Antibody variants against a winged helix-turn-helix protein

The target is a winged helix-turn-helix domain-containing protein from Prevotellaceae, and the sequence used may be a single domain of it. The site spans two helices, nearby loops and a pair of strands.

Target sequence: MTLEEKAGTLAGKVWEFLNAAGAANEKEIMKGIKVRRSTEFYLAIGWLLREGKLNIAGKDDNLTFSLK

Starting antibody Fv: VH: EVQLVQSGAEVKKPGASVKVSCKASGYDFTKYLMHWVRQAPGQGLEWIGGILASFDLAIYRRKFQGRVTMTADTSTSTVYMELSSLRSEDTAVYYCARQLKYYFDYWGQGTLVTVSS VL: DVQVTQSPSSLSASVGDRVTITCRSSQSLEDEPPNLYFSWYLHKPGKAPQLLIYEVSKRASGVPDRFSGSGSGTDFTLTISSLQPEDFATYYCMQFNLDSTTFGQGTKVEIK

A model of the two together, with the target as the first chain:
Amino acid sequence: MTLEEKAGTLAGKVWEFLNAAGAANEKEIMKGIKVRRSTEFYLAIGWLLREGKLNIAGKDDNLTFSLK
Amino acid sequence: EVQLVQSGAEVKKPGASVKVSCKASGYDFTKYLMHWVRQAPGQGLEWIGGILASFDLAIYRRKFQGRVTMTADTSTSTVYMELSSLRSEDTAVYYCARQLKYYFDYWGQGTLVTVSS
Amino acid sequence: DVQVTQSPSSLSASVGDRVTITCRSSQSLEDEPPNLYFSWYLHKPGKAPQLLIYEVSKRASGVPDRFSGSGSGTDFTLTISSLQPEDFATYYCMQFNLDSTTFGQGTKVEIK
Repeated sequence: MTLEEKAGTLAGKVWEFLNAAGAANEKEIMKGIKVRRSTEFYLAIGWLLREGKLNIAGKDDNLTFSLK
Repeated sequence: EVQLVQSGAEVKKPGASVKVSCKASGYDFTKYLMHWVRQAPGQGLEWIGGILASFDLAIYRRKFQGRVTMTADTSTSTVYMELSSLRSEDTAVYYCARQLKYYFDYWGQGTLVTVSS
Repeated sequence: DVQVTQSPSSLSASVGDRVTITCRSSQSLEDEPPNLYFSWYLHKPGKAPQLLIYEVSKRASGVPDRFSGSGSGTDFTLTISSLQPEDFATYYCMQFNLDSTTFGQGTKVEIK
């Protein structure tokens, strides 16, 4: 699996999780999609940001993610 | 046509456990969080926790951690809430509620649980 | 933990009165986009709670125009512009958070 394929797959999982959960922080999303590393989480976030699909609320280390 | 139908009233003694069911129909319940909320006599609404079956995720308010378990049976479209080590203050009407985005749009009819010696 | 303080705890009003209920959150979520995590519910004895207002100010399907919601930051308001007989009930605000969803204490609106 290429890095691009992995990032797209993880982005799809984040999207599905947020669609169901409404809004969640980094730790909650990582727990829901079963990802251990924040670097993998942020690959997915970068993908969804590039696609314009996320709302991000909060400050610094207390960010909340939801779908546009 | 979304419906949430709960199991009937229960009478329990202190120290026992109770398991309340909530059967969902009219939608794919595995794609939505199902919450449990209770109201003790003379009190307000109190959130207990929620379950998202498609992600094997159950989330409990800290107060209930260790006493509550939420499970789902996808074959019957039913969510369960089990509360253990019952006390008289657990006497309440228990509601299930479906989450949509940031709010609860459909509610079950409620299940009265009475804890008395 | 986020705490939500609702006031008043009860009020007496006559049919036709304007009623205002407030909730204050212990935590501000002033972000882009605006905080949409606040909703209001109506609860009558023997009935399930009913959604009235979602995303701070949007009326749920079938909710009359006399109900309106507003607010931002930590302060949120439900207004009933002209109280009707069917509006005598207990009202709750709720702030959504995936692991700590919180209801206000409730406001009982009674006939004067």

Antibody residues carry H: or L: for the heavy or light chain and are numbered sequentially along each, while target residues have no prefix. All structures and binding effects come from a computer model's assessment of the interface, not from measurement. Each design is built on and compared with the baseline, the best design so far.

At the start, the heavy chain covers the helical residues Glu16, Phe17, Ala20 and Ala21, the turn at Gly22 and Ala23, and Lys31 and Lys34 nearby. The light chain shares Ala21 and Ala23 and reaches Glu28 and the strand residues Asn55, Ala57 and Thr64.

The first design, H:Leu52Val + L:Asn97Arg, scores far below the baseline. H:Leu52 in CDR-H2 rests against Phe17 and Ala20, whereas L:Asn97 in CDR-L3 has no consistent partner. Valine may be too short for that nonpolar patch, but the variant cannot be placed reliably on the target, and either change could be responsible.

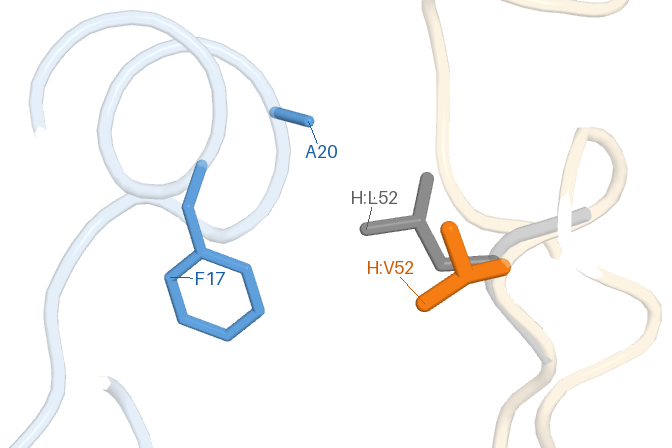
H:Leu52Val laid onto the earlier pose beside Phe17 and Ala20, with the old side chain gray, the new one orange and target residues blue. The close-ups each come from a single predicted structure, whose polar contacts are dashed; some don't hold up in repeat predictions, and the text doesn't count them.

With H:Leu33Phe, computed binding goes up sharply. Leucine at this CDR-H1 position touches only Ala21, while phenylalanine covers Ala20 as well. Alanines offer a low, nonpolar surface, which a broad ring probably covers better than a branched chain does. This design becomes the baseline.

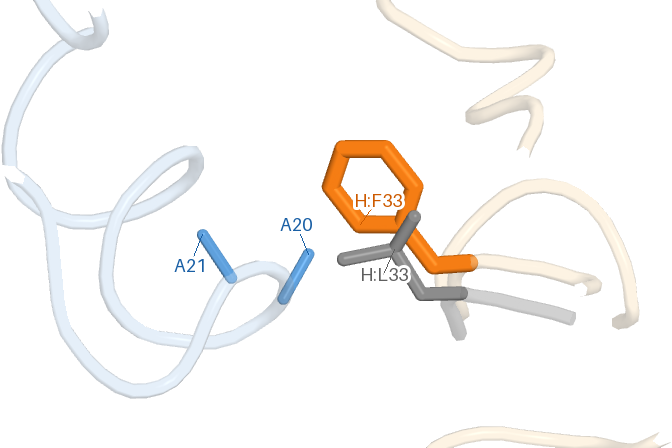
H:Leu33Phe with the target's Ala20 and Ala21.

H:Leu57Ile scores about level with the baseline. Both isomers lie against Phe17 and Lys31 from CDR-H2, and H:Phe33 picks up a contact with Phe17 to no clear benefit. The position seems to tolerate either branching pattern, and leucine stays.

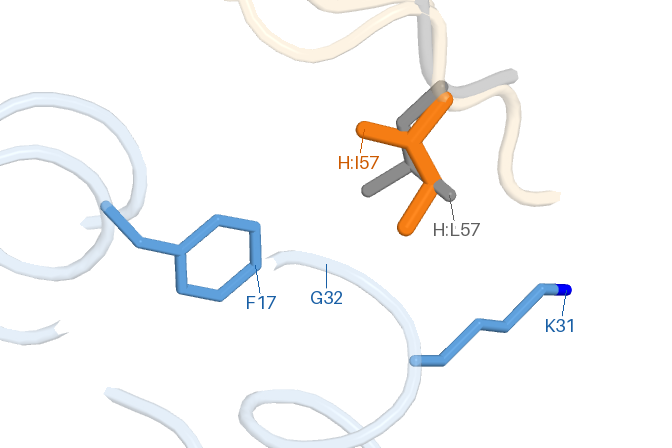
H:Leu57Ile with the target's Phe17, Lys31 and Gly32.

H:Asp56Asn + L:Tyr37Glu + L:Leu98Ile is computed to be strongly unfavorable. Either residue at H:56 only grazes Lys34. In CDR-L1, glutamate gives up the contact that L:Tyr37 makes with Ala23, whose methyl group offers nothing to a charge. In CDR-L3, L:Ile98 lets go of Phe17, and H:Leu52 loses that ring too. Reduced nonpolar packing is a plausible cause, though this design alone cannot apportion it.

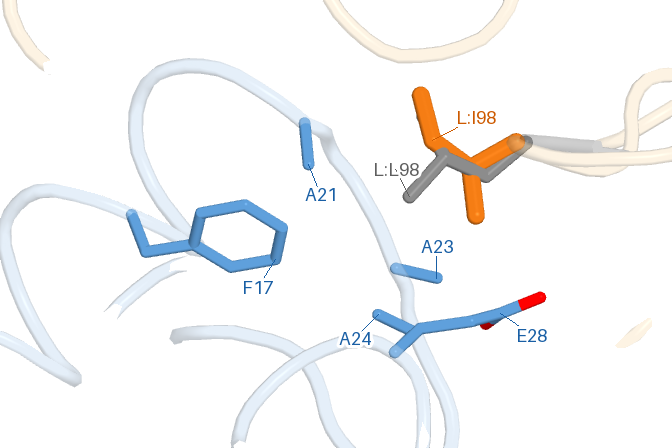
L:Leu98Ile, one of this design's changes, with Phe17, Ala21, Ala23, Ala24 and Glu28.

On its own, L:Leu98Ile scores below the baseline. Isoleucine keeps Ala21 and Glu28 but again misses Phe17, and a new contact between H:Leu57 and Gly32 does not compensate. Leucine branches farther from the backbone, which may let it reach the ring. The drop is smaller than in the previous design, suggesting that one or both of the other changes added harm there.

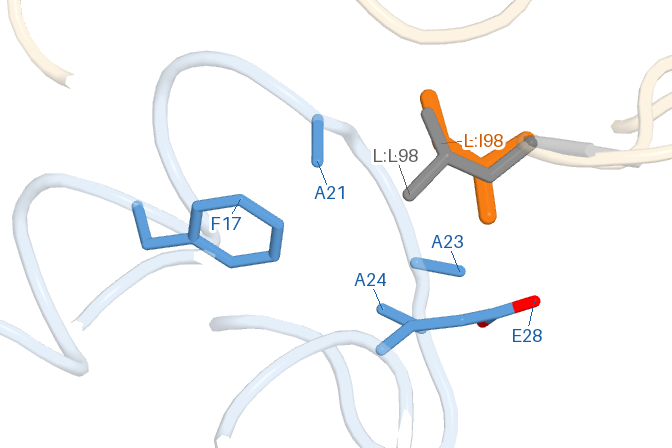
L:Leu98Ile alone, with Phe17, Ala21, Ala23, Ala24 and Glu28.

For H:Leu52Tyr + H:Gln99Phe, computed binding goes down steeply. Tyrosine keeps Ala20 but trades packing against Phe17 for a hydrogen bond to Glu16. In CDR-H3, H:Gln99 hydrogen-bonds to the backbone of Ala21, whereas phenylalanine has no polar group and can only lean on that residue. H:Tyr102 also loses Ala23, and L:Leu98 loses Phe17, so the two added rings may crowd the interface.

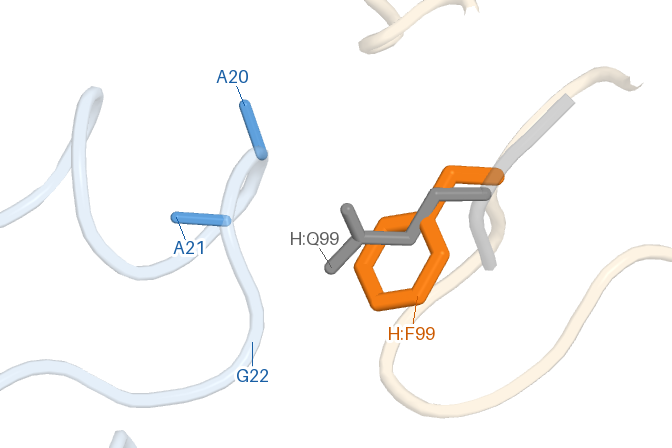
H:Gln99Phe with the target's Ala20, Ala21 and Gly22.

H:Phe33Tyr scores far below the baseline. The ring still meets Ala21 but leaves Ala20, and again H:Tyr102 parts from Ala23 and L:Leu98 from Phe17. The only addition is a hydroxyl, which needs room and is costly to bury without a partner. It probably disturbs a close, nonpolar fit, and phenylalanine is retained.

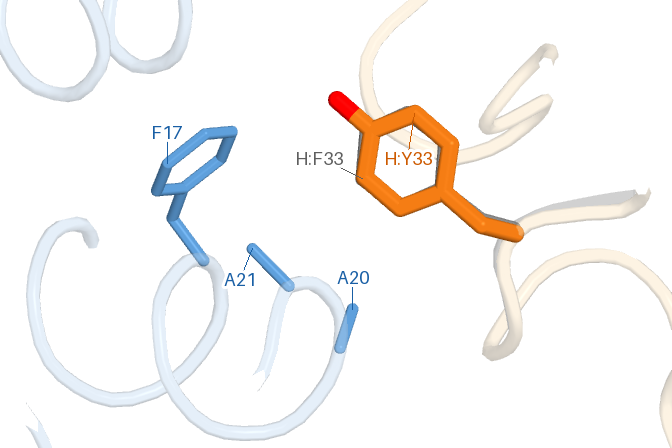
H:Phe33Tyr with the target's Phe17, Ala20 and Ala21.

L:Pro33Ile + L:Phe96Tyr + L:Asp99Tyr is computed to be favorable. L:Pro33 only brushes Ala57, and its replacement has no steady partner here. In CDR-L3, L:Phe96 skims Ala21 and Ala23, whereas tyrosine settles against Ala21 and hydrogen-bonds to its backbone. L:Asp99 holds a negative charge near the negative Glu28, and tyrosine replaces that likely repulsion with packing. Elsewhere, H:Gln99 and H:Tyr102 gain bonds to the backbones of Ala20 and Gly22, respectively, while H:Leu57 loses Lys31. Both CDR-L3 changes make chemical sense, but neither is isolated. All three changes enter the baseline.

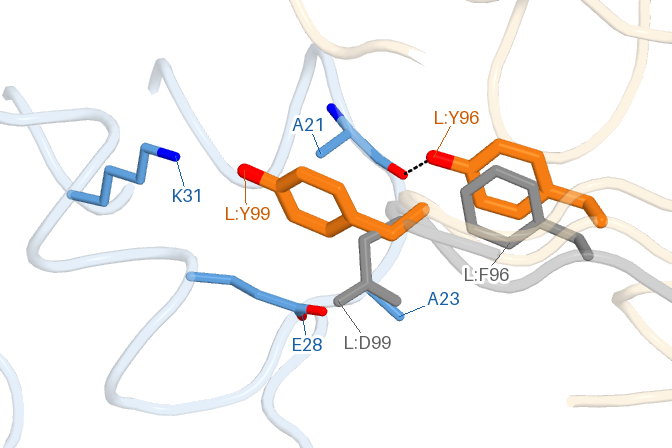
L:Asp99Tyr and L:Phe96Tyr with Ala21, Ala23, Glu28 and Lys31.

With H:Phe55Tyr, computed binding goes down by a large margin. This CDR-H2 phenylalanine lies against Glu16, Phe17 and Ile33 and makes a backbone hydrogen bond to Lys34. Tyrosine keeps the last two contacts and hydrogen-bonds to Glu16, but no longer packs with Glu16 or Phe17. A bond that must compete with water apparently cannot repay the lost packing.

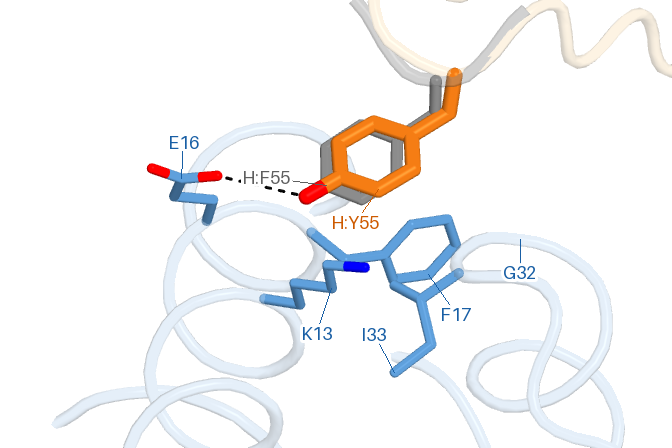
H:Phe55Tyr with Lys13, Glu16, Phe17, Gly32 and Ile33.

H:Phe55Leu + H:Tyr102Gly + L:Tyr96Phe scores below the baseline. Leucine touches Lys13, Glu16 and Phe17 but gives up Ile33 and Lys34. Glycine removes the CDR-H3 tyrosine's packing and hydrogen bond at Gly22, and L:Phe96 loses hold of Ala21. The antibody shifts, separating H:Leu52 from Phe17 and breaking the bonds from H:Gln99 to the target backbone. New contacts may cushion the loss: H:Lys31 forms a salt bridge and H:Ser54 a hydrogen bond with Glu16, and H:Leu57 meets Gly32. With so much moving, no single change can be blamed.

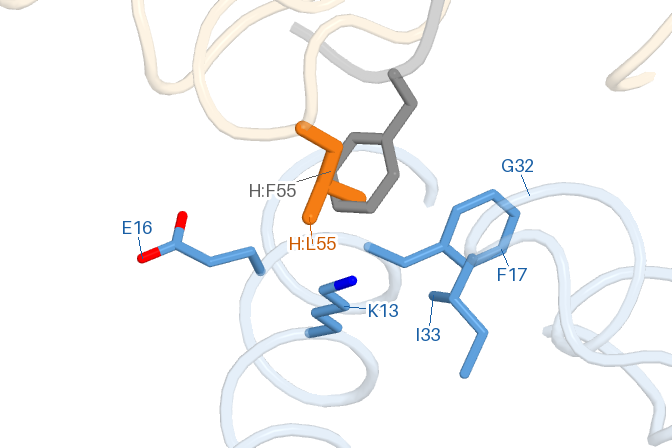
H:Phe55Leu with Lys13, Glu16, Phe17, Gly32 and Ile33.

H:Gln99Asn + L:Tyr96Val is computed to be very unfavorable. In the baseline, H:Gln99 bonds to the backbones of Ala20 and Ala21, and L:Tyr96 to that of Ala21. Asparagine is a carbon shorter than glutamine, and valine has neither ring nor hydroxyl, so both anchors may fail. This remains an inference, because the variant's position on the target is uncertain.

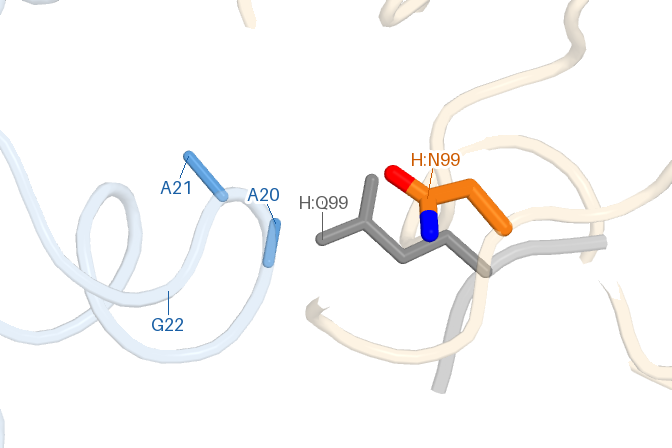
H:Gln99Asn with the target's Ala20, Ala21 and Gly22.

L:Glu32Arg + L:Tyr37Ala + L:Tyr99Phe leaves computed binding essentially unchanged. In CDR-L1, L:Glu32 hardly reaches Ala57, while arginine lies against Thr64, and alanine at L:37 forfeits Ala23. L:Phe99 keeps Glu28 and adds Lys31, which H:Leu57 also regains. Gains and losses may cancel, or each may be small. These changes are not carried forward.

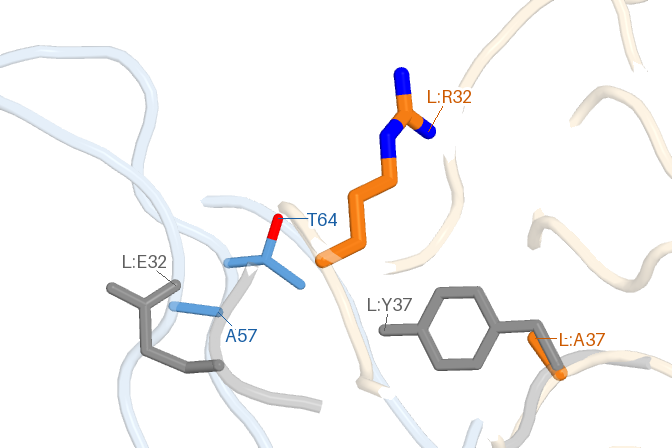
L:Glu32Arg and L:Tyr37Ala with Ala57 and Thr64, the old binder laid onto the new pose.

L:Pro34Leu + L:Tyr99Ser scores above the baseline. L:Pro34 has no regular contact, but leucine extends from CDR-L1 to Ala57 and Thr64, whose methyl groups suit a nonpolar partner. At L:99, serine replaces packing against Glu28 with side-chain and backbone hydrogen bonds to it. L:Glu30 gains a salt bridge with Lys59, and H:Leu57 meets Lys31 and Gly32, although the bonds from H:Gln99 to Ala20 and H:Tyr102 to Gly22 disappear. Either change or both could supply the gain, and both join the baseline.

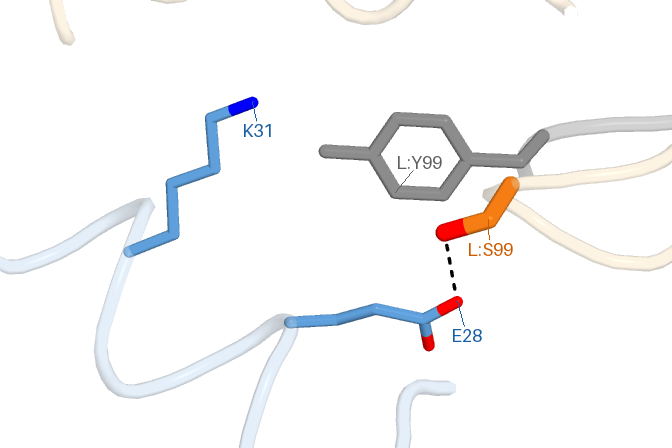
L:Tyr99Ser with the target's Glu28 and Lys31.

With H:Phe33Trp + H:Tyr102Arg, computed binding goes down heavily. Tryptophan keeps Ala20 and Ala21 and adds Phe17. Arginine stays on Gly22 and bonds to its backbone but loses Ala23, while H:Leu57 loses Gly32. These contacts do not explain so large a fall. An oversized ring or a poorly accommodated charge might.

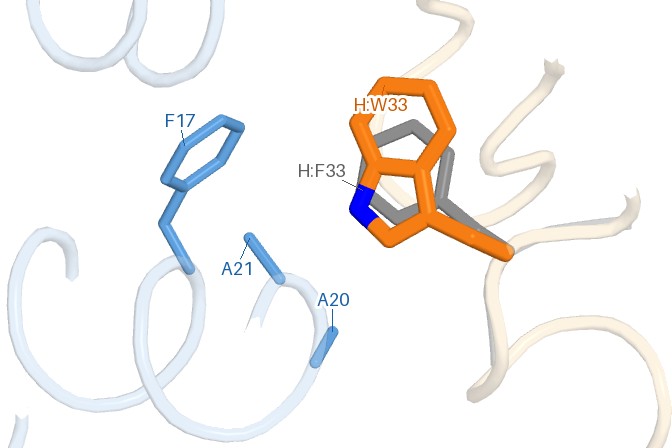
H:Phe33Trp with the target's Phe17, Ala20 and Ala21.

H:Ala58Asp is computed to be unfavorable. Both residues at this CDR-H2 position make only glancing contact with the target's Lys31, so the new negative charge earns no salt bridge. H:Asp56 even gains a backbone hydrogen bond to Lys34, leaving the decline unexplained by the contacts.

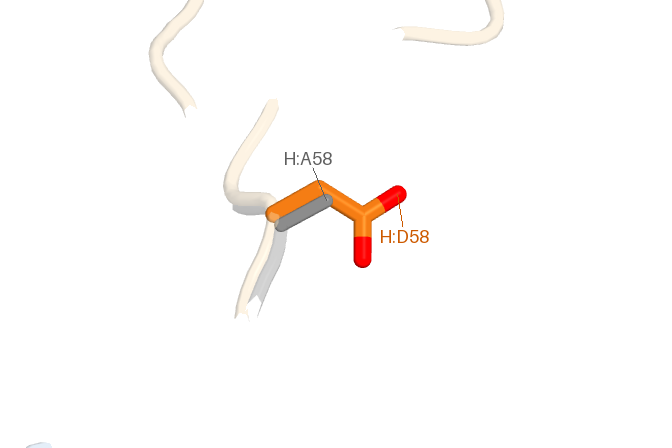
H:Ala58Asp, with no target residue close enough to be drawn.

H:Phe33Gln scores far below the baseline. The ring that covers Ala20 and Ala21 gives way to a flexible, polar side chain, and no dependable model of the complex emerges. An amide is presumably a poor match for two methyl groups.

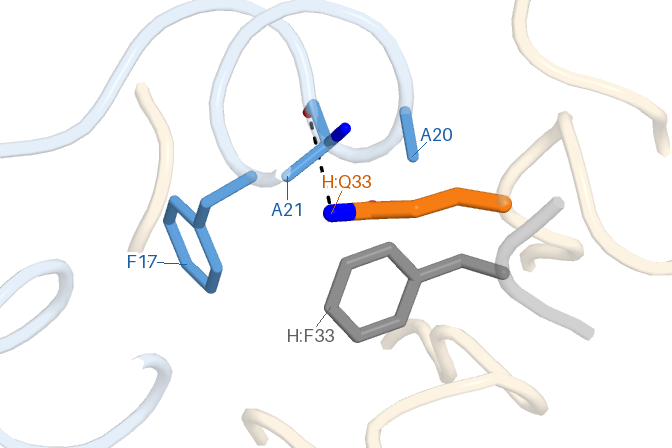
H:Phe33Gln with the target's Phe17, Ala20 and Ala21.

For H:Phe55Asn, computed binding goes down sharply. Asparagine hydrogen-bonds to the backbone of Gly32, but the packing against Glu16 and Phe17 and the bond to Lys34 are gone. H:Leu57 also loses Gly32, and L:Leu34 loses Thor64. As with tyrosine here, a new polar contact seems a poor substitute for covering Phe17.

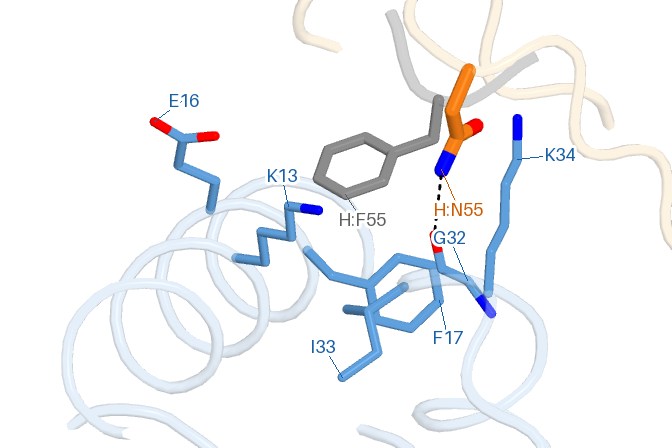
H:Phe55Asn with Lys13, Glu16, Phe17, Gly32, Ile33 and Lys34.

The best design overall differs from the start by H:Leu33Phe + L:Pro33Ile + L:Pro34Leu + L:Phe96Tyr + L:Asp99Ser. It scores far above the starting design, and its interface is predicted with confidence.

Its sequence: VH: EVQLVQSGAEVKKPGASVKVSCKASGYDFTKYFMHWVRQAPGQGLEWIGGILASFDLAIYRRKFQGRVTMTADTSTSTVYMELSSLRSEDTAVYYCARQLKYYFDYWGQGTLVTVSS VL: DVQVTQSPSSLSASVGDRVTITCRSSQSLEDEILNLYFSWYLHKPGKAPQLLIYEVSKRASGVPDRFSGSGSGTDFTLTISSLQPEDFATYYCMQYNLSSTTFGQGTKVEIK

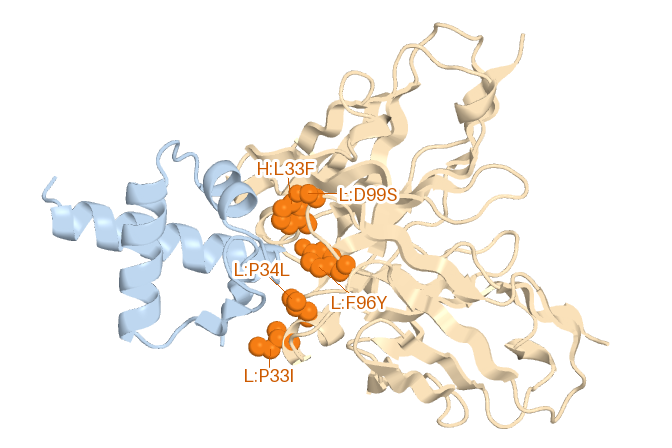
The whole final complex, with the target pale blue, the binder pale orange and side chains that differ from the start as orange spheres.

The predictions favor closely fitted nonpolar side chains around the target's Phe17, Ala20 and Ala21. Single changes support phenylalanine at H:33 and H:55 and leucine over isoleucine at L:98, while H:57 accepts either isomer. Changes made only in groups give less certain support to leucine at H:52, tyrosine at H:102 over the turn, and glutamine at H:99 and tyrosine at L:96 as partners for the backbone of Ala21. With the same caution, the predictions favor leucine at L:34 against the strands and a neutral hydrogen-bonding residue such as serine at L:99, rather than an acid beside Glu28.

They disfavor hydroxyl or amide groups at H:33 and H:55, and aspartate at H:58. Above all, they argue against giving up packing with Phe17 to gain a hydrogen bond nearby.